The target was DNA recombination-mediator protein A, a bacterial protein, here possibly just one of its domains.

Its sequence: MSIVGVTGHSNLTDRSIEIVRHEMIDRLRSRSDGLVGMSCLARGADQAFADAVLQLGGVLEVVVPASDYFTAISDPVSRERCDKYLRVAARTVTMPHETSGPVAYLSASKYLIDRCDVLIAVWDGSPPTGGGGTAAAVAYARELGRIIDVVWPEGAVRSG

The binder, a nanobody, began as: QVQLVESGGGLVQAGASLRLSCAASGSISNSPYQRFGWYRQAPGKQRELVAAIVAGIGRTNYADSVKGRFTISRDRAKNMVYLQMNSLKPEDTAVYYCNFIQLTPDGLYDSWGQGTQVTVSS

Predicted structure:
Amino acid sequence: MSIVGVTGHSNLTDRSIEIVRHEMIDRLRSRSDGLVGMSCLARGADQAFADAVLQLGGVLEVVVPASDYFTAISDPVSRERCDKYLRVAARTVTMPHETSGPVAYLSASKYLIDRCDVLIAVWDGSPPTGGGGTAAAVAYARELGRIIDVVWPEGAVRSG
Amino acid sequence: QVQLVESGGGLVQAGASLRLSCAASGSISNSPYQRFGWYRQAPGKQRELVAAIVAGIGRTNYADSVKGRFTISRDRAKNMVYLQMNSLKPEDTAVYYCNFIQLTPDGLYDSWGQGTQVTVSS
Repeated sequence: MSIVGVTGHSNLTDRSIEIVRHEMIDRLRSRSDGLVGMSCLARGADQAFADAVLQLGGVLEVVVPASDYFTAISDPVSRERCDKYLRVAARTVTMPHETSGPVAYLSASKYLIDRCDVLIAVWDGSPPTGGGGTAAAVAYARELGRIIDVVWPEGAVRSG
Repeated sequence: QVQLVESGGGLVQAGASLRLSCAASGSISNSPYQRFGWYRQAPGKQRELVAAIVAGIGRTNYADSVKGRFTISRDRAKNMVYLQMNSLKPEDTAVYYCNFIQLTPDGLYDSWGQGTQVTVSS
């Protein structure tokens, strides 16, 4: 059994999401027997990772940063997309926060990093821009001595 | 586009059996992940999962309230999904919906059937 967590940028272009998903599948293939993937389902890296886990026959587990995380999504298409992942997830855990924000996001990241054998970080190496981002998650994982697999394949681009 | 049509609902007595069928048609092939599910919704209640099956690997999942009584199964050749419901109880009364989820290049895509009524009288 391999427990793999994900962190990563949410502002990826559609082409970058495709490239990143393919790279994650390649890197996870050797771990596909008994694969458990933990994701917060943010758009971009988190959902691409969920797709990769499902494609490899793995089990998806969802970590929800706050009680309002999905209900705060105003866009109906984005909300419906998350609902589909939640239906296929084997387990969902909600952090003890009422309101989404950097504290809640970091709390969720720490929760999944505490439990994973490997953290996949879809990350261009940019420094932190506040709490709860990809860089902060990577820093925490480094502090714990977790195996970190940075995924930023050629052609990956942030959308803004 | 995947279209789902449920059948096999009806009115039965408590303790009876029913078999629901879901016929799936459309673009089902070549997806690396596919999942069929049966959900139910009683009046005034939220739609709840009853049973699910992941195509290929055959992993199943059941709601606690139906474990040991209901069985989900799939006929791949006919693109049919079944829910065998044994030892039916009045609390099983609901509209039963077939659900299909598949992974596409754009993420998860889902379809729902129109539902079939199951009524269990005491």

The site lay mainly on two helical stretches of the target, where greasy Leu54 and Val88 sat among polar Gln55 and Tyr85 and basic Arg81, Lys84 and Arg87. The nanobody met it with CDR1, CDR3 and some framework. Numbering runs sequentially along each chain, with no antibody scheme. However believable they look, all the structures and binding effects were computed, not measured.

## Position 32

The first mutant changed Pro32 to His in CDR1, where the proline rested against the target's Gln55. Relative to the starting design, predicted binding improved, making this the current lead. The histidine only grazed Gln55, but the backbones of binder Ser31 and Tyr33 now hydrogen-bonded to it. Removing the rigid proline may have let the loop adjust.

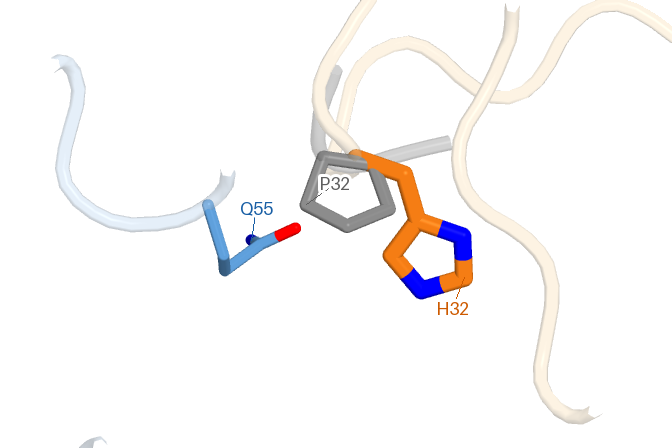
Pro32 to His beside the target's Gln55, with the old side chain gray, the new one orange and the target blue. The close-ups each come from a single predicted structure, whose polar contacts are dashed; the text counts only contacts that most of the models share.

## Positions 33, 54 and 108

Next came Tyr33 to Phe, Val54 to Ile and Leu108 to Pro. Tyr33 touched the target's Leu54, Val88 and Gln55, while Val54, in CDR2, had no steady partner. Leu108, in CDR3, packed against target Leu54, Lys84 and Tyr85, its backbone hydrogen-bonding to Lys84. The combination was likely very detrimental to binding, compared with the current lead. The pose shifted, Phe33 lost Val88, and the backbone bonds from 33 and 108 disappeared, though no single change could be blamed.

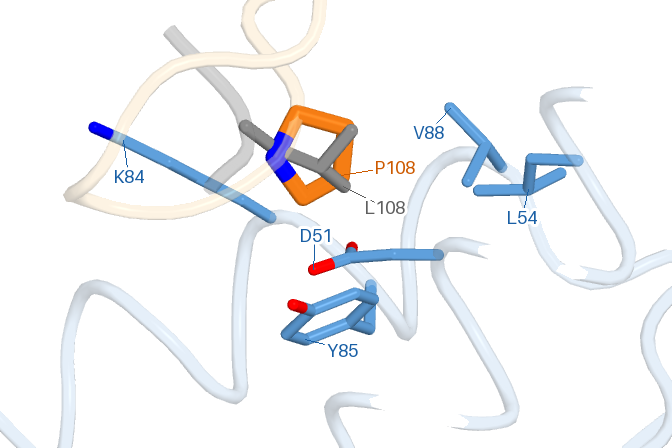
Leu108 to Pro among the target's Leu54, Lys84, Tyr85 and Val88.

## Positions 101, 108 and 110

This mutant combined Ile101 to Val, Leu108 to Gln and Asp110 to Tyr in CDR3. Ile101 touched the target's Val88, Leu108 its Leu54, Lys84 and Tyr85, and Asp110 formed a salt bridge with its Arg87. The modelled association was far weaker than the current lead's. No reliable pose emerged, perhaps because greasy surface and a complementary charge were removed together.

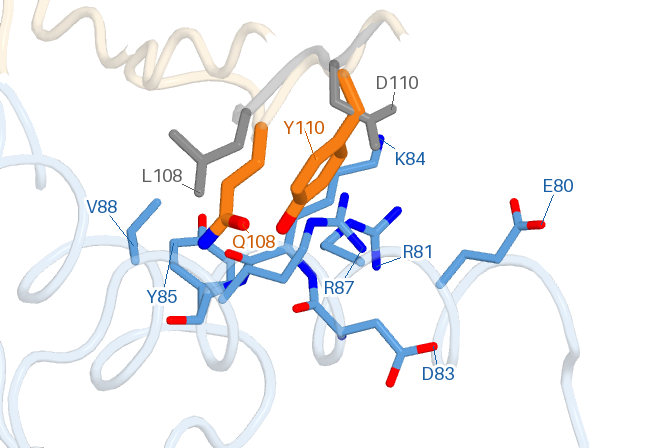
Leu108 to Gln and Asp110 to Tyr, overlaid on the earlier pose near target Lys84, Arg87 and Val88.

## Positions 103, 105 and 110

Here the changes were Leu103 to Lys, Pro105 to Gln and Asp110 to Glu. Leu103 lay against the target's Asp51 and Gln55, the Pro105 backbone bonded to its Arg21, and Asp110 paired with its Arg87. Against the current lead, the predicted outcome was a large loss. The complex could not be placed with confidence, leaving no contacts to explain why.

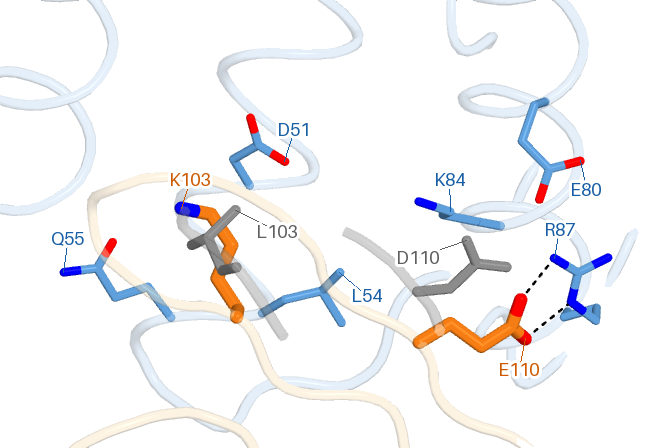
Asp110 to Glu and Leu103 to Lys, with target Asp51, Gln55, Lys84 and Arg87.

## Positions 101, 103 and 107

Then came Ile101 to Tyr, Leu103 to Pro and Gly107 to Asn. The first two old residues touched the target's Val88 and its Asp51 and Gln55, respectively, while Gly107 brushed Asp51 and Tyr85. Computed binding deteriorated relative to the current lead. In a different pose, Tyr101 bonded to Asp51 and reached both Leu54 and Val88. Those gains may have been outweighed by a reshaped CDR3, given a proline added and a glycine removed.

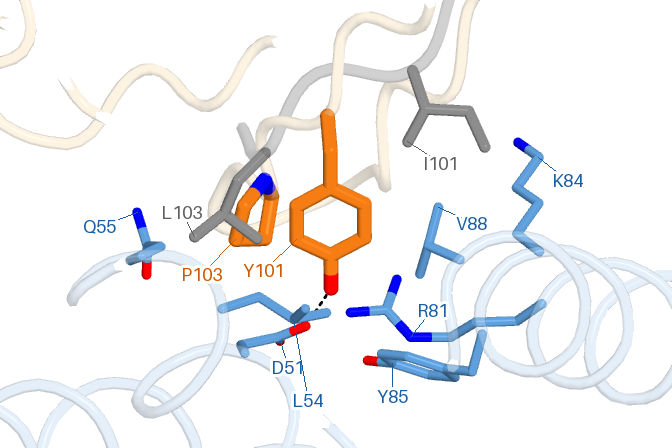
Ile101 to Tyr and Leu103 to Pro near target Asp51, Leu54, Gln55 and Val88.

## Position 108

Leu108 to Pro was now tested alone, at the residue touching the target's Leu54, Lys84 and Tyr85. It was predicted to be detrimental compared with the current lead. Proline kept those neighbors but, having no backbone NH, lost the bond to Lys84. The pose also shifted, breaking both CDR1 backbone bonds to Gln55, so the cost may have been specific to this lead's arrangement.

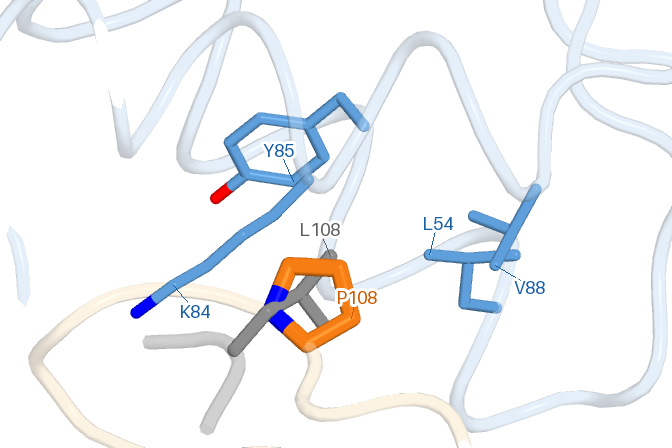
Leu108 to Pro with target Leu54, Lys84, Tyr85 and Val88.

## Positions 33, 35 and 101

This mutant carried Tyr33 to Asn, Arg35 to Lys and Ile101 to Trp. All three old residues touched the target's Val88, and Arg35 also bonded to the backbone of target Arg87. The expected grip was far weaker than the current lead's. There was no dependable pose; possibly too much around Val88 changed at once.

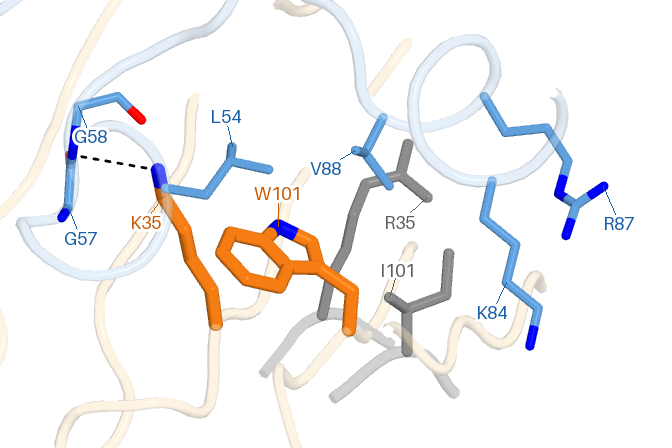
Arg35 to Lys and Ile101 to Trp near target Leu54, Arg87 and Val88.

## Positions 34, 54 and 101

Next were Gln34 to Tyr, Val54 to Ile and Ile101 to Met. Only Ile101 had a steady contact, with the target's Val88. The predicted outcome against the current lead was a gain, and all three changes were carried forward. Met101 spanned target Leu54 and Val88, binder Ile54 reached target Gly57, and Tyr34 found no steady partner. The pose shifted, trading CDR1's backbone bonds to Gln55 for bonds from binder Arg35 and Tyr39 to the Val88 backbone. Flexible methionine plausibly suited this greasy patch, though the credit was shared.

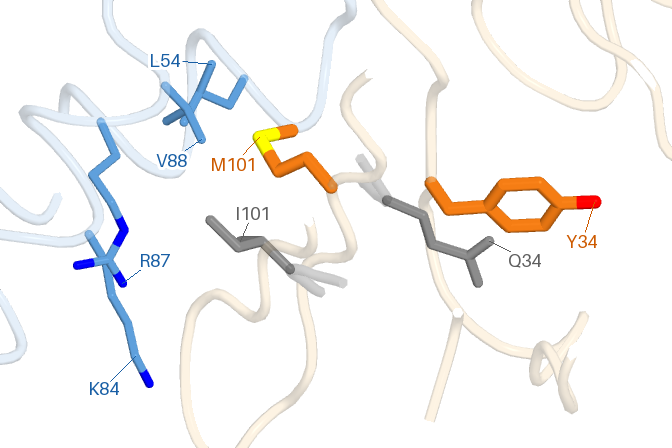
Ile101 to Met and Gln34 to Tyr, with target Leu54 and Val88.

## Positions 33, 55 and 108

The following mutant had Tyr33 to Phe, Ala55 to Pro and Leu108 to Pro. Tyr33 now bonded to the target's Leu54 backbone and touched Leu54, Gln55 and Gly57. Ala55, in CDR2, had no steady contact, and Leu108 met target Lys84, Tyr85 and Val88. Relative to the current lead, predicted binding deteriorated sharply. Phe33 kept only Gln55, Pro108 lost the Lys84 hydrogen bond, and framework Leu49 lost its backbone bond to target Ala90. New CDR3 bonds to Arg81 apparently did not compensate.

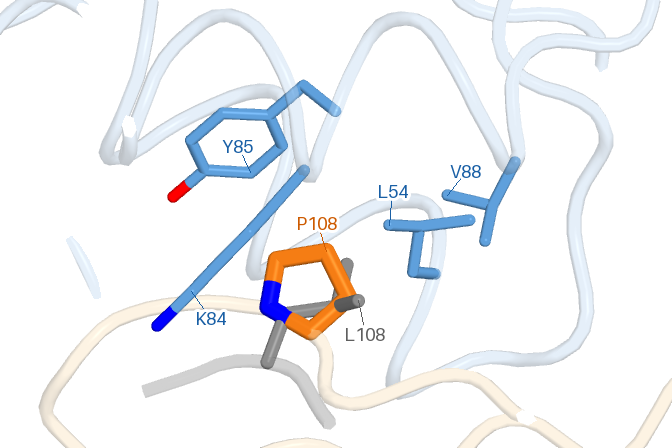
Leu108 to Pro beside target Lys84, Tyr85 and Val88.

## Positions 32, 55 and 108

Here His32 to Pro accompanied Ala55 to Pro and Leu108 to Pro. Neither His32 nor Ala55 had a steady partner, while Leu108 met the target's Lys84, Tyr85 and Val88. The set was likely beneficial for binding compared with the current lead, and replaced it. Pro32 and Pro55 made no steady contacts, but Pro108 packed against all three residues, and the backbones of binder Pro105 and Asp106 gained bonds to target Arg81 and Lys84, respectively. The prolines may have steadied the loops in this pose. Only positions 32 and 33 distinguished it from the previous mutant, so context mattered greatly.

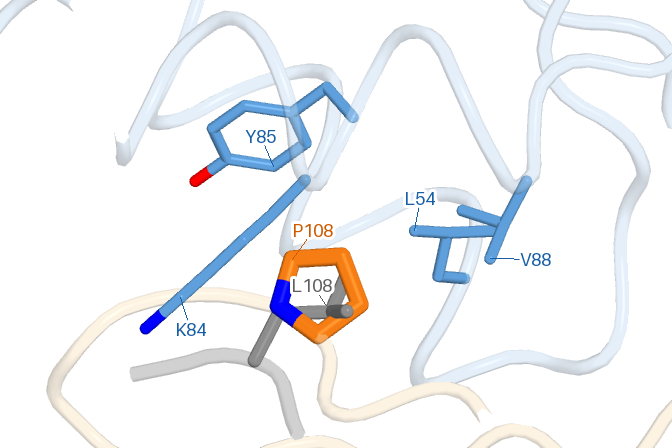
Leu108 to Pro with target Leu54, Lys84, Tyr85 and Val88.

## Position 107

Gly107 to Ser altered a residue that only skimmed the target's Arg81, Lys84 and Tyr85. In this mutant, modelled binding was far weaker than in the current lead. No trustworthy pose remained. Since the change stood alone, the loop probably needed glycine's backbone freedom or its small size.

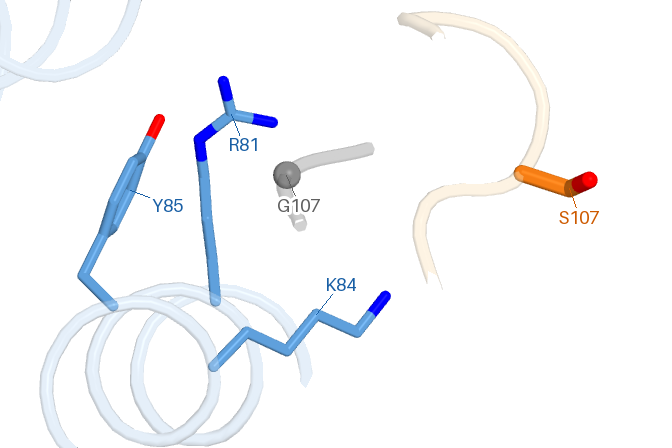
Gly107 to Ser, overlaid on the earlier pose by target Arg81, Lys84 and Tyr85.

## Positions 33, 54 and 59

Then came Tyr33 to Ile, Ile54 to Thr and Arg59 to His. Tyr33 touched the target's Gln55 and Ile54 its Gly57. Arg59, in CDR2, lay against target Ser32 and Asp33, bonding to Ser32 and the Leu56 backbone. The predicted outcome was a wash, so the current lead stayed. Each replacement kept its packing partners, and His59 bonded to the Ser32 backbone while losing Leu56. Preserving most contacts probably explained the tie.

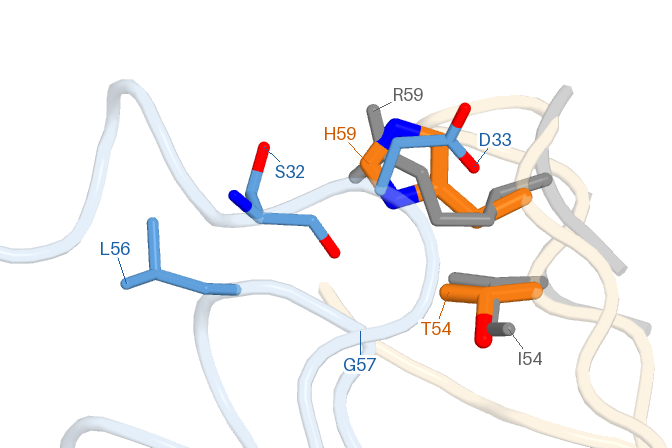
Arg59 to His and Ile54 to Thr, with target Ser32, Asp33, Leu56 and Gly57.

## Positions 35, 54 and 59

This mutant combined Arg35 to Asn, Ile54 to Leu and Arg59 to Tyr. The old residues engaged, respectively, the target's Val88 backbone, its Gly57, and its Ser32, Asp33 and Leu56. Computed binding fell far below the current lead's. The pose moved, with Asn35 bonding to the target's Leu54 and Gln55 backbones and Tyr59 lying against its Arg29. Framework Tyr39 and Gln46 lost their bonds to target Val88 and Thr92, suggesting that the shift sacrificed useful anchors.

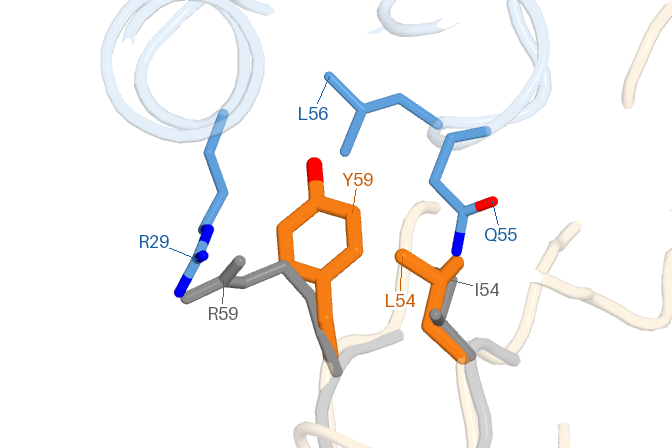
Arg59 to Tyr and Ile54 to Leu near target Arg29, Gln55 and Leu56, with the old binder laid onto the new pose.

## Position 101

Met101 to Ile reverted the residue spanning the target's Leu54 and Val88. This was predicted to be strongly detrimental relative to the current lead. Isoleucine reached only Val88, and binder Arg35 and Tyr39 lost their bonds to the Val88 backbone. The longer, unbranched methionine seemed to support both the packing and the hydrogen bonds around it.

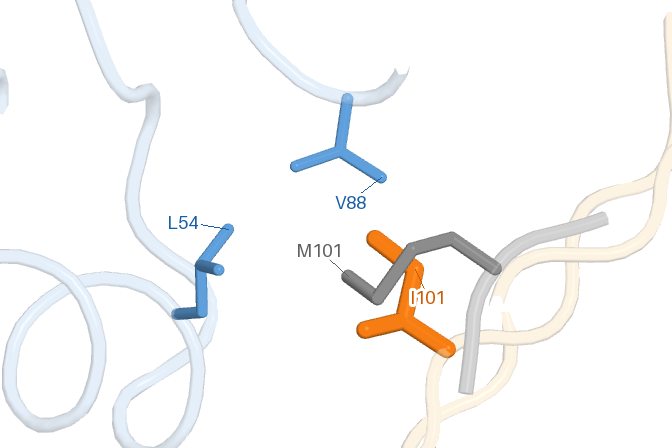
Met101 to Ile with target Leu54 and Val88.

## Positions 101, 106 and 108

Next were Met101 to Ala, Asp106 to Ser and Pro108 to Leu. Met101 covered the target's Leu54 and Val88, the Asp106 backbone bonded to Arg81 and Lys84, and Pro108 met Lys84, Tyr85 and Val88. The modelled hold was much weaker than the current lead's. Leu108 regained its Lys84 bond, but Ala101 scarcely reached Val88, Ser106 had no steady contact, and binder Pro105 lost Arg81. Those losses presumably dominated.

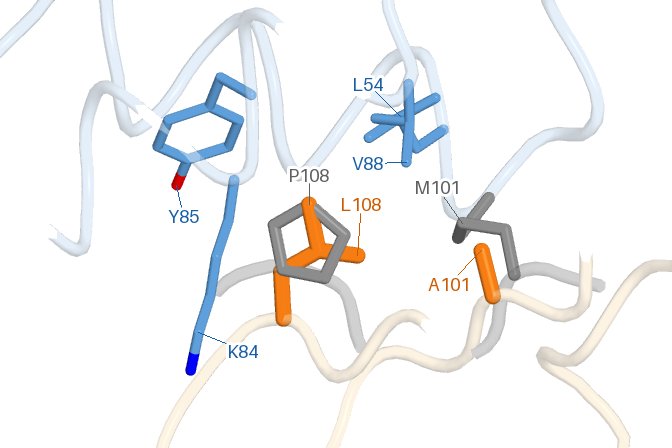
Pro108 to Leu and Met101 to Ala among target Leu54, Lys84, Tyr85 and Val88.

## Positions 61, 107 and 108

Here the changes were Asn61 to Gln, Gly107 to Tyr and Pro108 to Val. Asn61, in CDR2, bonded to the target's Gly57 backbone and touched its Val59, while the other two lay along the helix bearing Lys84 and Tyr85. Against the current lead, the prediction was a heavy loss. No pose was credible. Replacing the glycine might have sufficed, judging by the serine mutant.

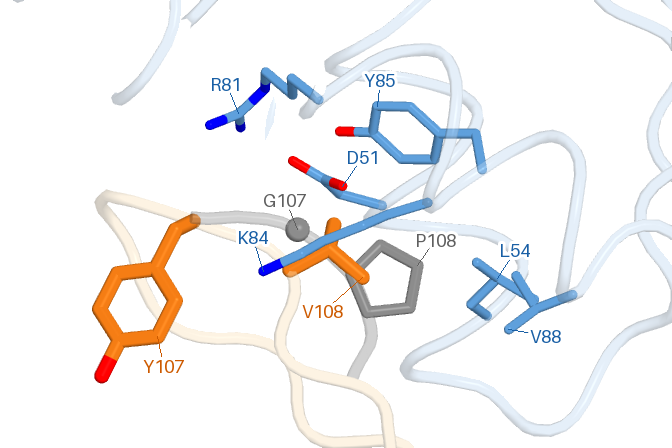
Pro108 to Val and Gly107 to Tyr near target Arg81, Lys84, Tyr85 and Val88.

## Positions 33, 107 and 110

This mutant had Tyr33 to Leu, Gly107 to Ser and Asp110 to Glu. Tyr33 touched the target's Gln55, Gly107 skimmed Arg81, Lys84 and Tyr85, and Asp110 paired with Arg87. Predicted binding deteriorated greatly from the current lead's. The pose was again uncertain, as with Ser107 alone, so little could be learned about the other two changes.

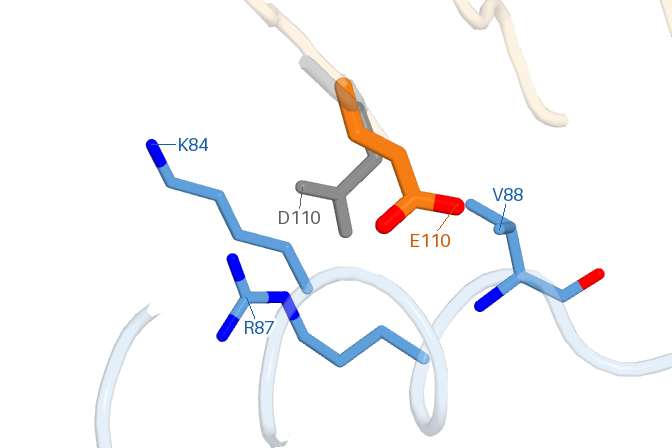
Asp110 to Glu, overlaid on the earlier pose by target Lys84, Arg87 and Val88.

## Positions 33, 103 and 110

Tyr33 to Pro came with Leu103 to Met and Asp110 to Glu. Tyr33 touched the target's Gln55, Leu103 its Leu54 and Gln55, and Asp110 its Arg87 and Val88. Together they were likely very detrimental to binding, relative to the current lead. Glu110 kept the salt bridge and Met103 added target Asp51, but Pro33 hardly reached Gln55, and binder Arg35 lost its Val88 bond. A distorted CDR1 was one possible cause.

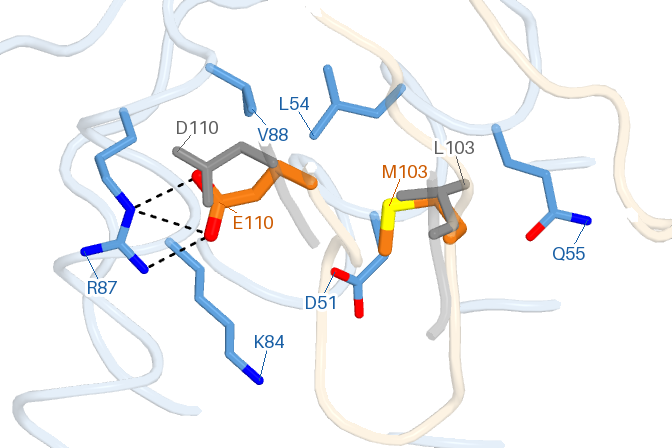
Leu103 to Met and Asp110 to Glu, with target Asp51, Leu54, Gln55, Arg87 and Val88.

## The design and its target

The best design overall was the tenth mutant, with a confidently modelled interface and far better predicted binding than the start. It carried Gln34 to Tyr, Val54 to Ile, Ala55 to Pro, Ile101 to Met and Leu108 to Pro, with position 32 back to proline.

Its sequence: QVQLVESGGGLVQAGASLRLSCAASGSISNSPYYRFGWYRQAPGKQRELVAAIIPGIGRTNYADSVKGRFTISRDRAKNMVYLQMNSLKPEDTAVYYCNFMQLTPDGPYDSWGQGTQVTVSS

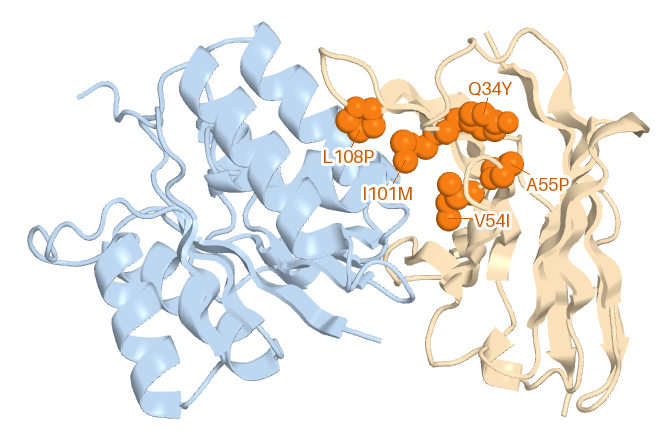
The final complex, target pale blue and binder pale orange, with side chains that differ from the start as orange spheres.

The predictions favored greasy side chains over the target's Leu54 and Val88, above all a long, flexible methionine at binder position 101, flanked by Leu103 and Pro108. That proline suited only the later setting. They favored glycine at 107, beside the backbone bonds from binder 105 and 106 to target Arg81 and Lys84. The best design also kept an acid at 110 facing target Arg87, though every mutant that replaced this aspartate carried other changes.

Around that core, the favored pose used hydrogen bonds to the target's backbone: binder Arg35 and Tyr39 to Val88, Gln46 to Thr92, Leu49 to Ala90, Arg59 to Leu56 and Asn61 to Gly57. Binder positions 33, 54 and 59 tolerated one set of replacements that preserved their packing. The predictions argued against shortening residue 101, adding a side chain at 107, or accepting new contacts at the expense of the bonds to Val88.